Nanobody substitutions against a gammaproteobacterial OmpA-like domain

The target is an OmpA-like domain-containing protein from Gammaproteobacteria.

Target sequence: MKQLTLIILFLTGINVAYAQTTLPFPTTEAEIVQALTPQPDSQRQRKGFGTEGKGVKAIRDDNPKVGALILFDFNSAQIKSESYSLLREFANALQGGLSDTQIIIAGHTDNSGTEAYNLKLSKQRARAVRAFLISAYDIADNRLTIKAFGESQPIETNNTESGQMKNRRVEFIRE

Starting nanobody, numbered sequentially rather than by an antibody scheme: EVQLVESGGGLVQAGGSLRLSCVASGITIEDHIIAWYRQPPGNERDWVATIIDDVIFYADSVKGRFTVSRDNAKNTLYLQMNSLEPEDTATYYCWDNEDNIWGQGTLVTVSS

Backbone model:
């Protein structure tokens, strides 16, 4: 773990990243396909694939990604039925406009609880989302891989309920 | 060799109950994504329910009537089917996602 992931330098790094990109939270098949479609090559030339500084890593926007506010039971990976319609939209996108893609399903939490607990919870939640897509919609299992970040990658402040809600998310990342 | 063996099917009147079993060998069922599917006569297989870790998902058509449970000591998955309807008539299969292995199925017939 790098010292720049320590809280003070982490907050400075987050400010730079947030100034450049806001994570979209699409809710329809068409919006999901659009958000996970790569940008034209001219945009990629300006950003490159890595950071310019070797001792500090900036958040890069090389891979299209979206957030999903999938509701789970408290301290659980059980998906609430209210989120089934959103997951249907993702499944439809994966079966349609994204039918030839590889997707990383990344679990995230807010900062409530320990880091170790939240890492495990985020892994279980990502696995549950993957299993639902495979089972209910026949998405090929080799298209979907898992990452778990626990509380380590907030996109909003954890000091408000609304920020914590955004941090309690699953991300779909196109490889 | 991975094998899944379903049992517990039979004839039941509408409103009745049955419990199906899926006994696994060659895997530890707790470590796999396991699902119940059903195939009505003359139709394609339909998803019924899935268990992964401690998480269970149900198809809308069975939610509230069917319950999945797992006995890890017996390496067995169960499907408790209550309030059965004639539309539930099908051959029921369990499926191991990781190995892409199906059981042979057990027939459930619900009479009106």
């Amino acid at each position: 773990m790098k010292q720049l992931t320590l809280i003070i330098l982490f907050l400075t790094g987050i400010n730079v990243a947030y100034a450049q990109t806001t994570l979209p939270f699409p809710t329809t098949e068409a919006e999901i396909v659009q958000a996970l479609t790569p940008q034209p090559d001219s945009q990629r030339q300006r950003k490159g694939f890595g950071t310019e500084g070797k001792g500090v890593k900036a958040i890069r926007d090389d891979n299209p990604k979206v957030g999903a506010l999938i509701l789970f039971d408290f301290n659980s990976a059980q998906i609430k039925s209210e989120s089934y319609s959103l997951l249907r939209e993702f499944a439809n996108a994966l079966q349609g406009g994204l039918s030839d893609t590889q997707i990383i399903i990344a679990g995230h939490t807010d900062n409530s609880g320990t880091e170790a607990y939240n890492l495990k919870l985020s892994k279980q939640r990502a696995r549950a989302v993957r299993a639902f897509l495979i089972s209910a919609y026949d998405i090929a299992d080799n298209r979907l891989t898992i990452k778990a970040f626990g509380e380590s990658q907030p996109i909003e402040t954890n000091n408000t309920e609304s920020g914590q809600m955004k941090n309690r998310r699953v991300e779909f990342i196109r490889e | 060799e991975v094998q899944l063996v379903e049992s517990g099917g039979g004839l039941v009147q509408a409103g009745g109950s049955l419990r199906l079993s899926c006994v696994a060998s060659g895997i530890t069922i707790e470590d796999h994504i396991i699902a119940w599917y059903r195939q009505p006569p003359g139709n394609e297989r339909d998803w019924v329910a899935t268990i992964i870790d401690d998480v269970i998902f149900y198809a809308d058509s069975v939610k509230g009537r069917f319950t999945v449970s797992r006995d890890n000591a017996k390496n067995t998955l169960y499907l408790q089917m209550n309030s059965l309807e004639p539309e539930d008539t099908a051959t029921y299969y369990c499926w191991d996602n990781e190995d892409n292995i199906w059981g042979q199925g057990t027939l459930v017939t619900v009479s009106s």

All structures and binding effects here come from computation, not from measurement.

Mutant 1 carries V55I in the nanobody's CDR2, and predicted binding is reduced. Val55 rests against the target's loop residues Ala77 and Gln78 and its helical Ala128. Isoleucine adds only a methylene group, but the mutant cannot be placed reliably on the target, so no new contacts explain the loss. The starting design remains the incumbent.

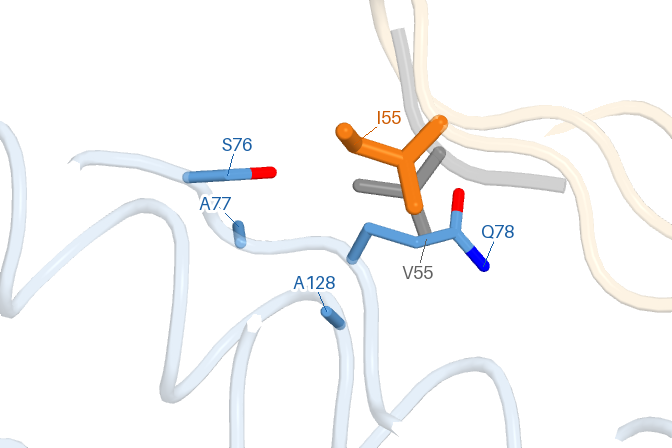
V55I beside target Ser76, Ala77, Gln78 and Ala128, with the old side chain in gray, the new one in orange and target residues in blue. Here and below, any dashes link polar atoms that lie close in one sampled model; the description keeps to bonds found in a majority of the models.

Mutant 2 makes the substitution V55W, and computed binding goes down sharply. No dependable binding geometry emerges. The indole ring is probably too large for the space that valine occupies between the target's loop and helix.

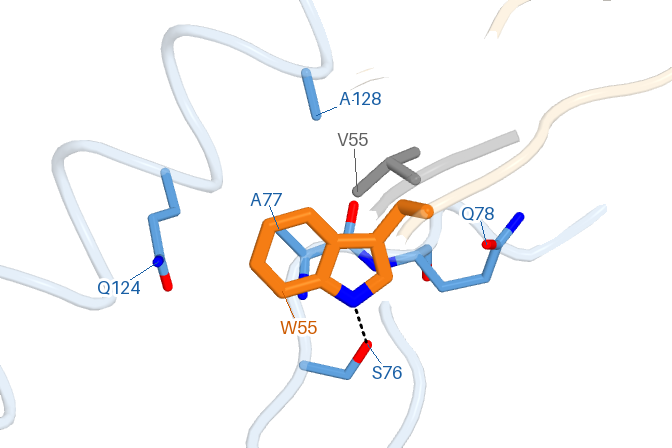
V55W with target Ser76, Ala77, Gln78, Gln124 and Ala128.

Mutant 3, F57N in CDR2, is predicted to be severely damaging. Phe57 covers a hydrophobic patch made of target Ile79, Ala128, Ala131 and Phe132. A small, polar asparagine would presumably leave much of that patch bare, although the mutant's placement is uncertain. Phe57 stays.

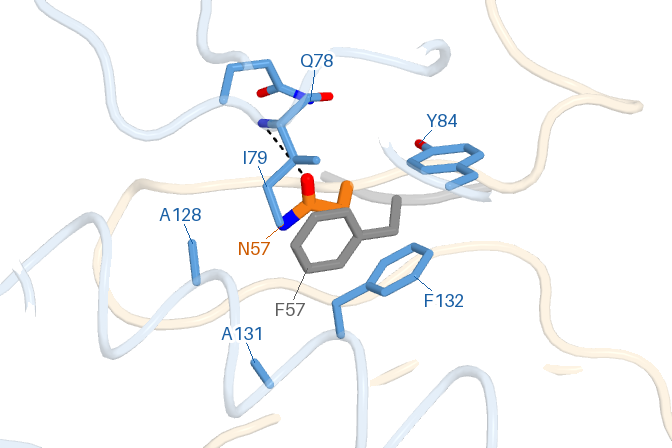
F57N with target Ile79, Tyr84, Ala128, Ala131 and Phe132.

With I52L in CDR2, mutant 4, the modelled interface improves. Ile52 lies against target Arg127 and Ala131, whereas Leu52 lies against Arg127 and Ala128. Moving the branch point one carbon outward may let an equally hydrophobic side chain settle more comfortably along the helix. This mutant becomes the incumbent.

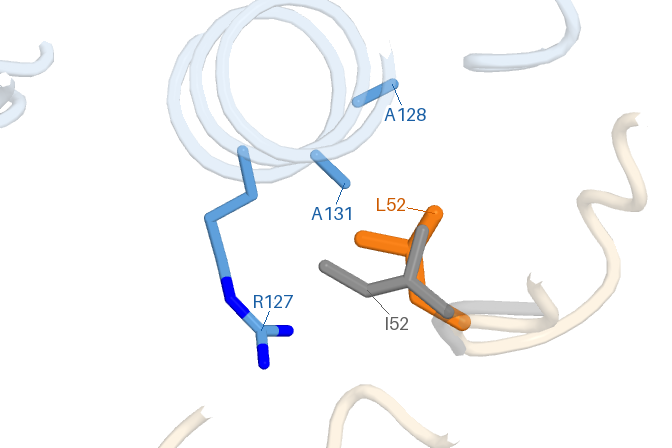
I52L with target Arg127, Ala128 and Ala131.

Mutant 5 combines T50Y and L52V in CDR2, and the predicted effect is strongly negative. Thr50 both touches and hydrogen-bonds to target Ser135, while Leu52 meets target Arg127 and Ala128. The mutant yields no trustworthy complex. Tyrosine may crowd the helix and valine may fall short of it, but the two effects cannot be separated.

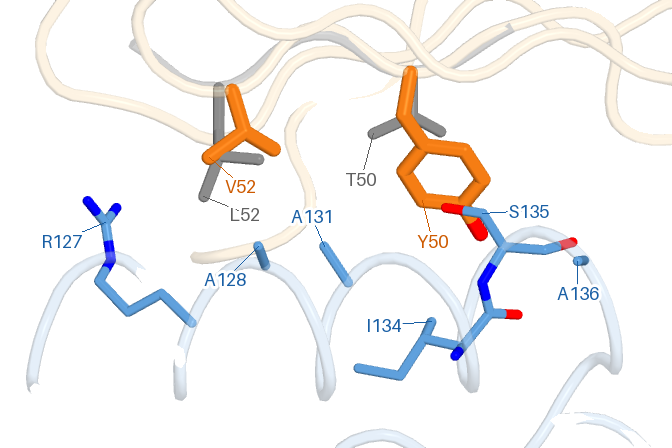
T50Y and L52V laid onto the earlier design's pose, with target Arg127, Ala128, Ala131, Ile134, Ser135 and Ala136.

Mutant 6 introduces F57I, and the modelled interface deteriorates badly. The ring's contacts with target Ile79, Ala128, Ala131 and Phe132 give way to an ill-defined complex. Isoleucine is also hydrophobic, which suggests that this patch needs the reach or flat shape of phenylalanine as well.

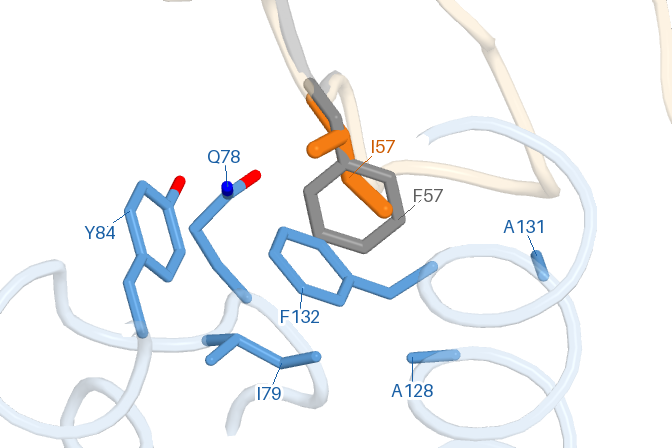
F57I with target Ile79, Tyr84, Ala128, Ala131 and Phe132.

For mutant 7, V55R, predicted binding is greatly reduced. In the incumbent, Val55 sits against target Ala77 and Gln78; with arginine, no convincing arrangement is found. A long, positively charged side chain probably fits poorly here, and the target's nearby Arg125 and Arg127 could repel it.

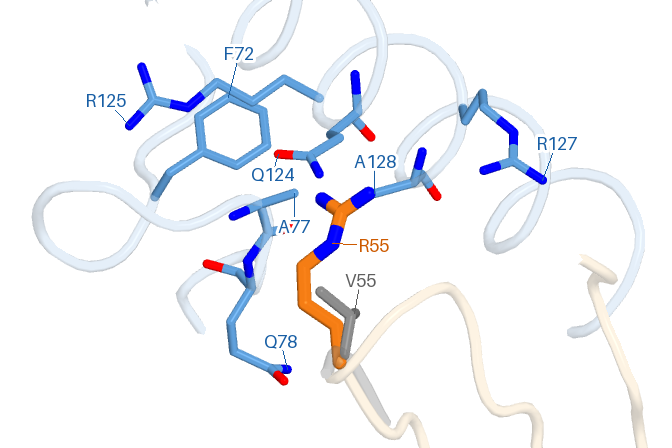
V55R laid onto the earlier design's pose, with target Ala77, Gln78, Gln124, Arg125, Arg127 and Ala128.

Mutant 8 joins D53Y and F57V in CDR2 with N97L in CDR3, and computed binding goes down steeply. In the incumbent, Asp53 forms a salt bridge with target Arg127, Phe57 fills the hydrophobic patch, and Asn97 only grazes target Arg130, Ile134 and Asp141. The new contacts cannot be read with confidence. Losing the charge at 53 and the ring at 57 is plausibly costly, but no single substitution can be blamed.

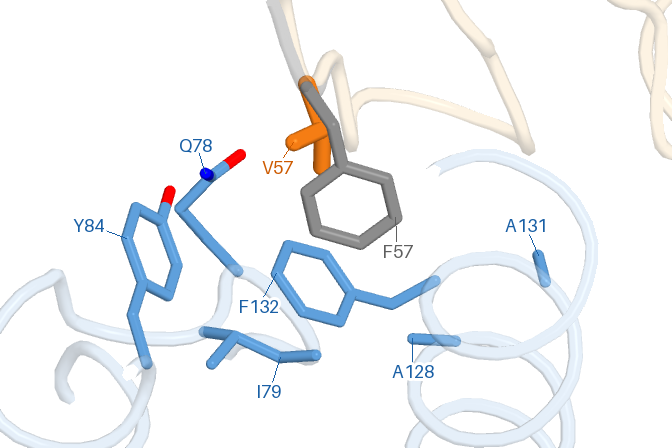
F57V with target Ile79, Tyr84, Ala128, Ala131 and Phe132.

Mutant 9 has F57Y alone, which is predicted to be highly damaging. Tyrosine keeps the ring and adds just a hydroxyl, yet the nanobody no longer has a well-defined position. The patch around target Ile79 and Phe132 may offer that hydroxyl neither room nor a hydrogen-bond partner.

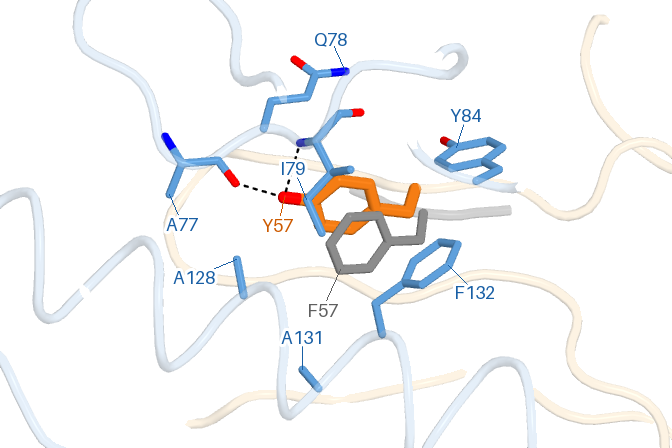
F57Y with target Gln78, Ile79, Tyr84, Ala128, Ala131 and Phe132.

In mutant 10, T50L has a large negative predicted effect. Leucine is bulkier than threonine and has no hydroxyl to bond with target Ser135. Either difference could matter, and the complex is too uncertain to distinguish them. The incumbent still carries only I52L.

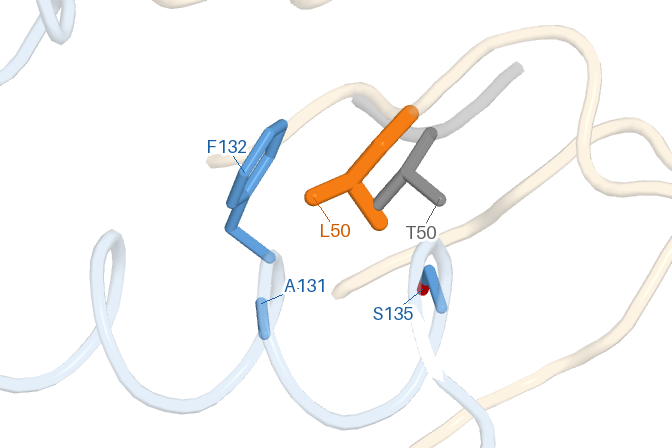
T50L with target Ala131, Phe132 and Ser135.

Mutant 11 places N97I in CDR3, and computed binding goes up substantially. Where Asn97 merely brushed the surface, Ile97 packs against target Ile134, a hydrophobic pairing that may account for the gain. Contacts also shift elsewhere: nanobody Ile33 now meets target Arg127, and nanobody Asp53 exchanges its salt bridge with that arginine for a hydrogen bond to target Gln124. The new incumbent carries I52L and N97I.

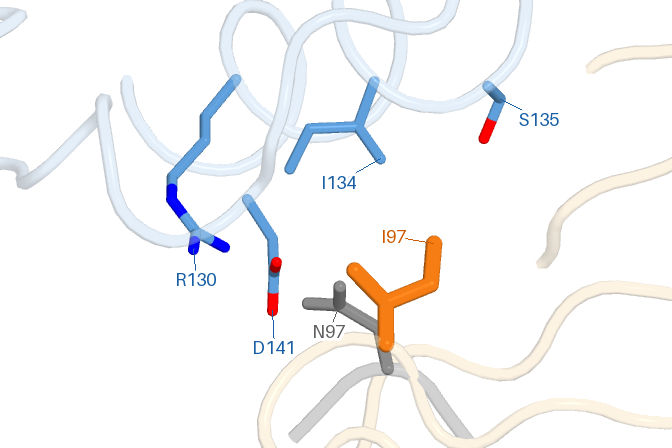
N97I with target Arg130, Ile134, Ser135 and Asp141.

Mutant 12 repeats F57I on this background, and predicted binding is reduced. Phe57 contacts target Ile79, Ala128 and Phe132, but Ile57 retains only Phe132, supporting the idea that isoleucine cannot span the patch. Nanobody Leu52 gains contact with target Ala131, and nanobody Asp53 returns from target Gln124 to Arg127, which loses a salt bridge with nanobody Glu98. The penalty is milder than in mutant 6, but the incumbent stands.

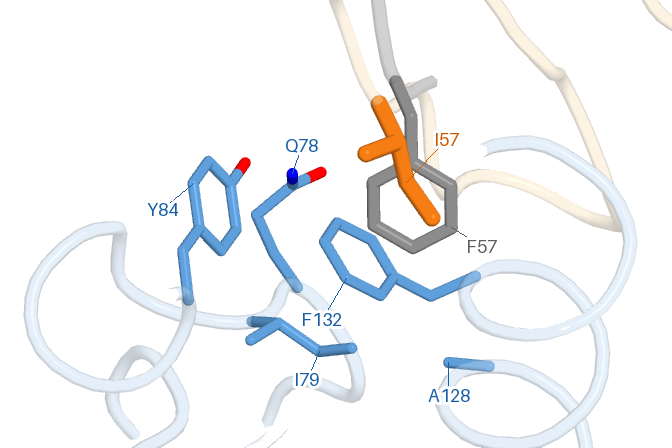
F57I with target Gln78, Ile79, Tyr84, Ala128 and Phe132.

With T50I, mutant 13, the modelled interface deteriorates severely. Thr50 hydrogen-bonds to target Ser135, and its replacement gives no reliable bound structure. Isoleucine preserves threonine's branching, so that feature alone seems insufficient. Like leucine and tyrosine, it is larger and lacks a hydroxyl close to the backbone. Thr50 is kept.

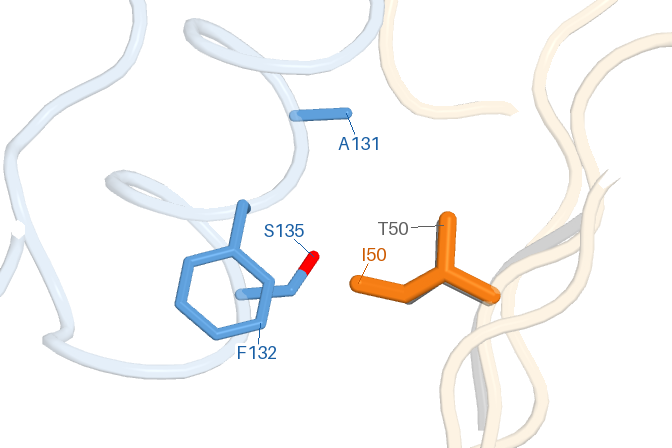
T50I with target Ala131, Phe132 and Ser135.

Mutant 14 pairs D31G in CDR1 with I56L in CDR2, and the pair is predicted to be advantageous. Asp31 hardly reaches target Arg127, whereas Gly31 hydrogen-bonds to it through the backbone, perhaps because glycine lets the loop adjust. Leu56 keeps the backbone hydrogen bond that Ile56 made to target Gln78. Nanobody Ile97, meanwhile, slips away from close contact with target Ile134. Neither substitution is tested alone, so the gain belongs to the pair, and both enter the incumbent.

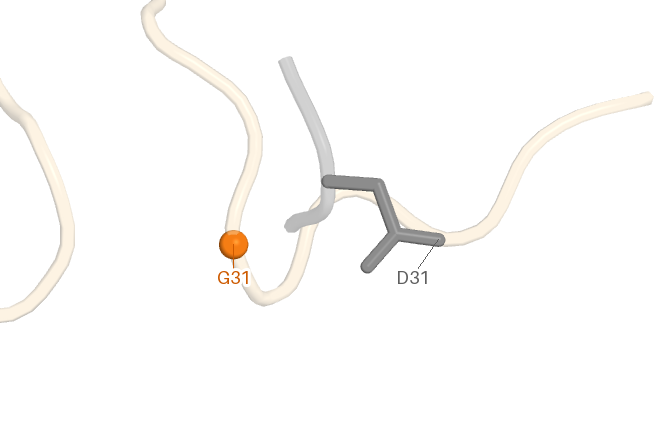
D31G, with no target residue near enough to be drawn.

Mutant 15 brings together V55I in CDR2 with I97N and E98S in CDR3, and predicted binding is improved. Ile55 keeps valine's contacts with target Ala77 and Gln78 and adds Ala128. Ile97 had become marginal, while the restored Asn97 lies against target Asp141 and hydrogen-bonds to it. Ser98 gives up glutamate's salt bridge with target Arg127 and finds no lasting partner.

Elsewhere, nanobody Tyr37 gains a hydrogen bond to the backbone of target Ser135, and nanobody Thr50 packs against that serine again. Nanobody Leu52 shifts from target Ala128 to Ala131, while nanobody Ile33 and Asp53 release target Arg127 and Gln124, respectively. All three substitutions are carried forward, and none can be credited individually. V55I alone was unfavorable earlier, and I97N reverses an earlier gain, so their effects may depend on the surrounding sequence.

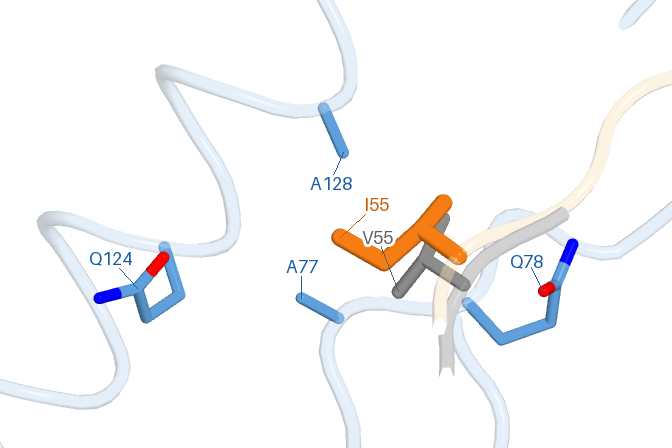
V55I with target Ala77, Gln78, Gln124 and Ala128.

Mutant 15 is the best design overall, differing from the start by D31G, I52L, V55I, I56L and E98S. Its interface is modelled with confidence, and its predicted binding is greatly improved over the starting nanobody.

Final sequence: EVQLVESGGGLVQAGGSLRLSCVASGITIEGHIIAWYRQPPGNERDWVATILDDILFYADSVKGRFTVSRDNAKNTLYLQMNSLEPEDTATYYCWDNSDNIWGQGTLVTVSS

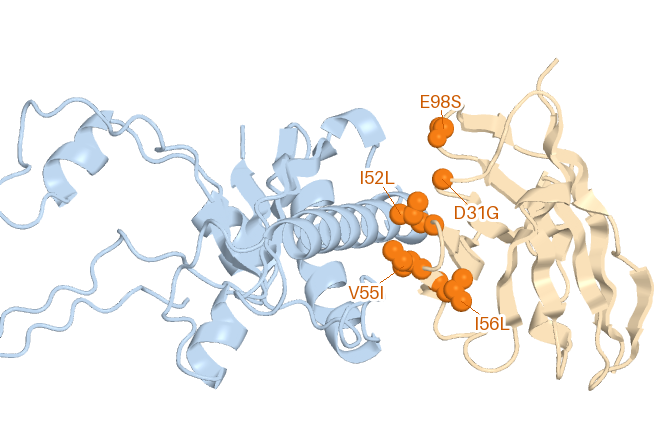
The whole final complex, with the target in pale blue, the nanobody in pale orange and the side chains that differ from the start as orange spheres.

The predictions favor a binder that covers the target helix from Arg127 to Ala136 and the adjoining loop from Ala77 to Ile79, largely through CDR2. The clearest preferences are phenylalanine at binder position 57, which in the final model spans target Ile79, Tyr84, Ala128, Ala131 and Phe132, and a small, hydroxyl-bearing threonine at 50, facing target Ser135. Leucine is preferred to isoleucine at 52. Position 55 suits a compact aliphatic residue, valine or isoleucine according to context. Position 97 can use either isoleucine against target Ile134 or asparagine bonded to target Asp141, again depending on the background.

Around this core, the final model holds target Arg127 with binder Asp53 and the backbone of Gly31, and target Gln78 with the backbone of binder Leu56. Binder Ile33, Tyr37, Trp47 and Trp95 line the helix, and binder Lys63 bonds to target Ser81, though none of these five is varied. The predictions argue against larger hydrophobic residues at 50, tryptophan or arginine at 55, and every tested replacement of Phe57, even tyrosine.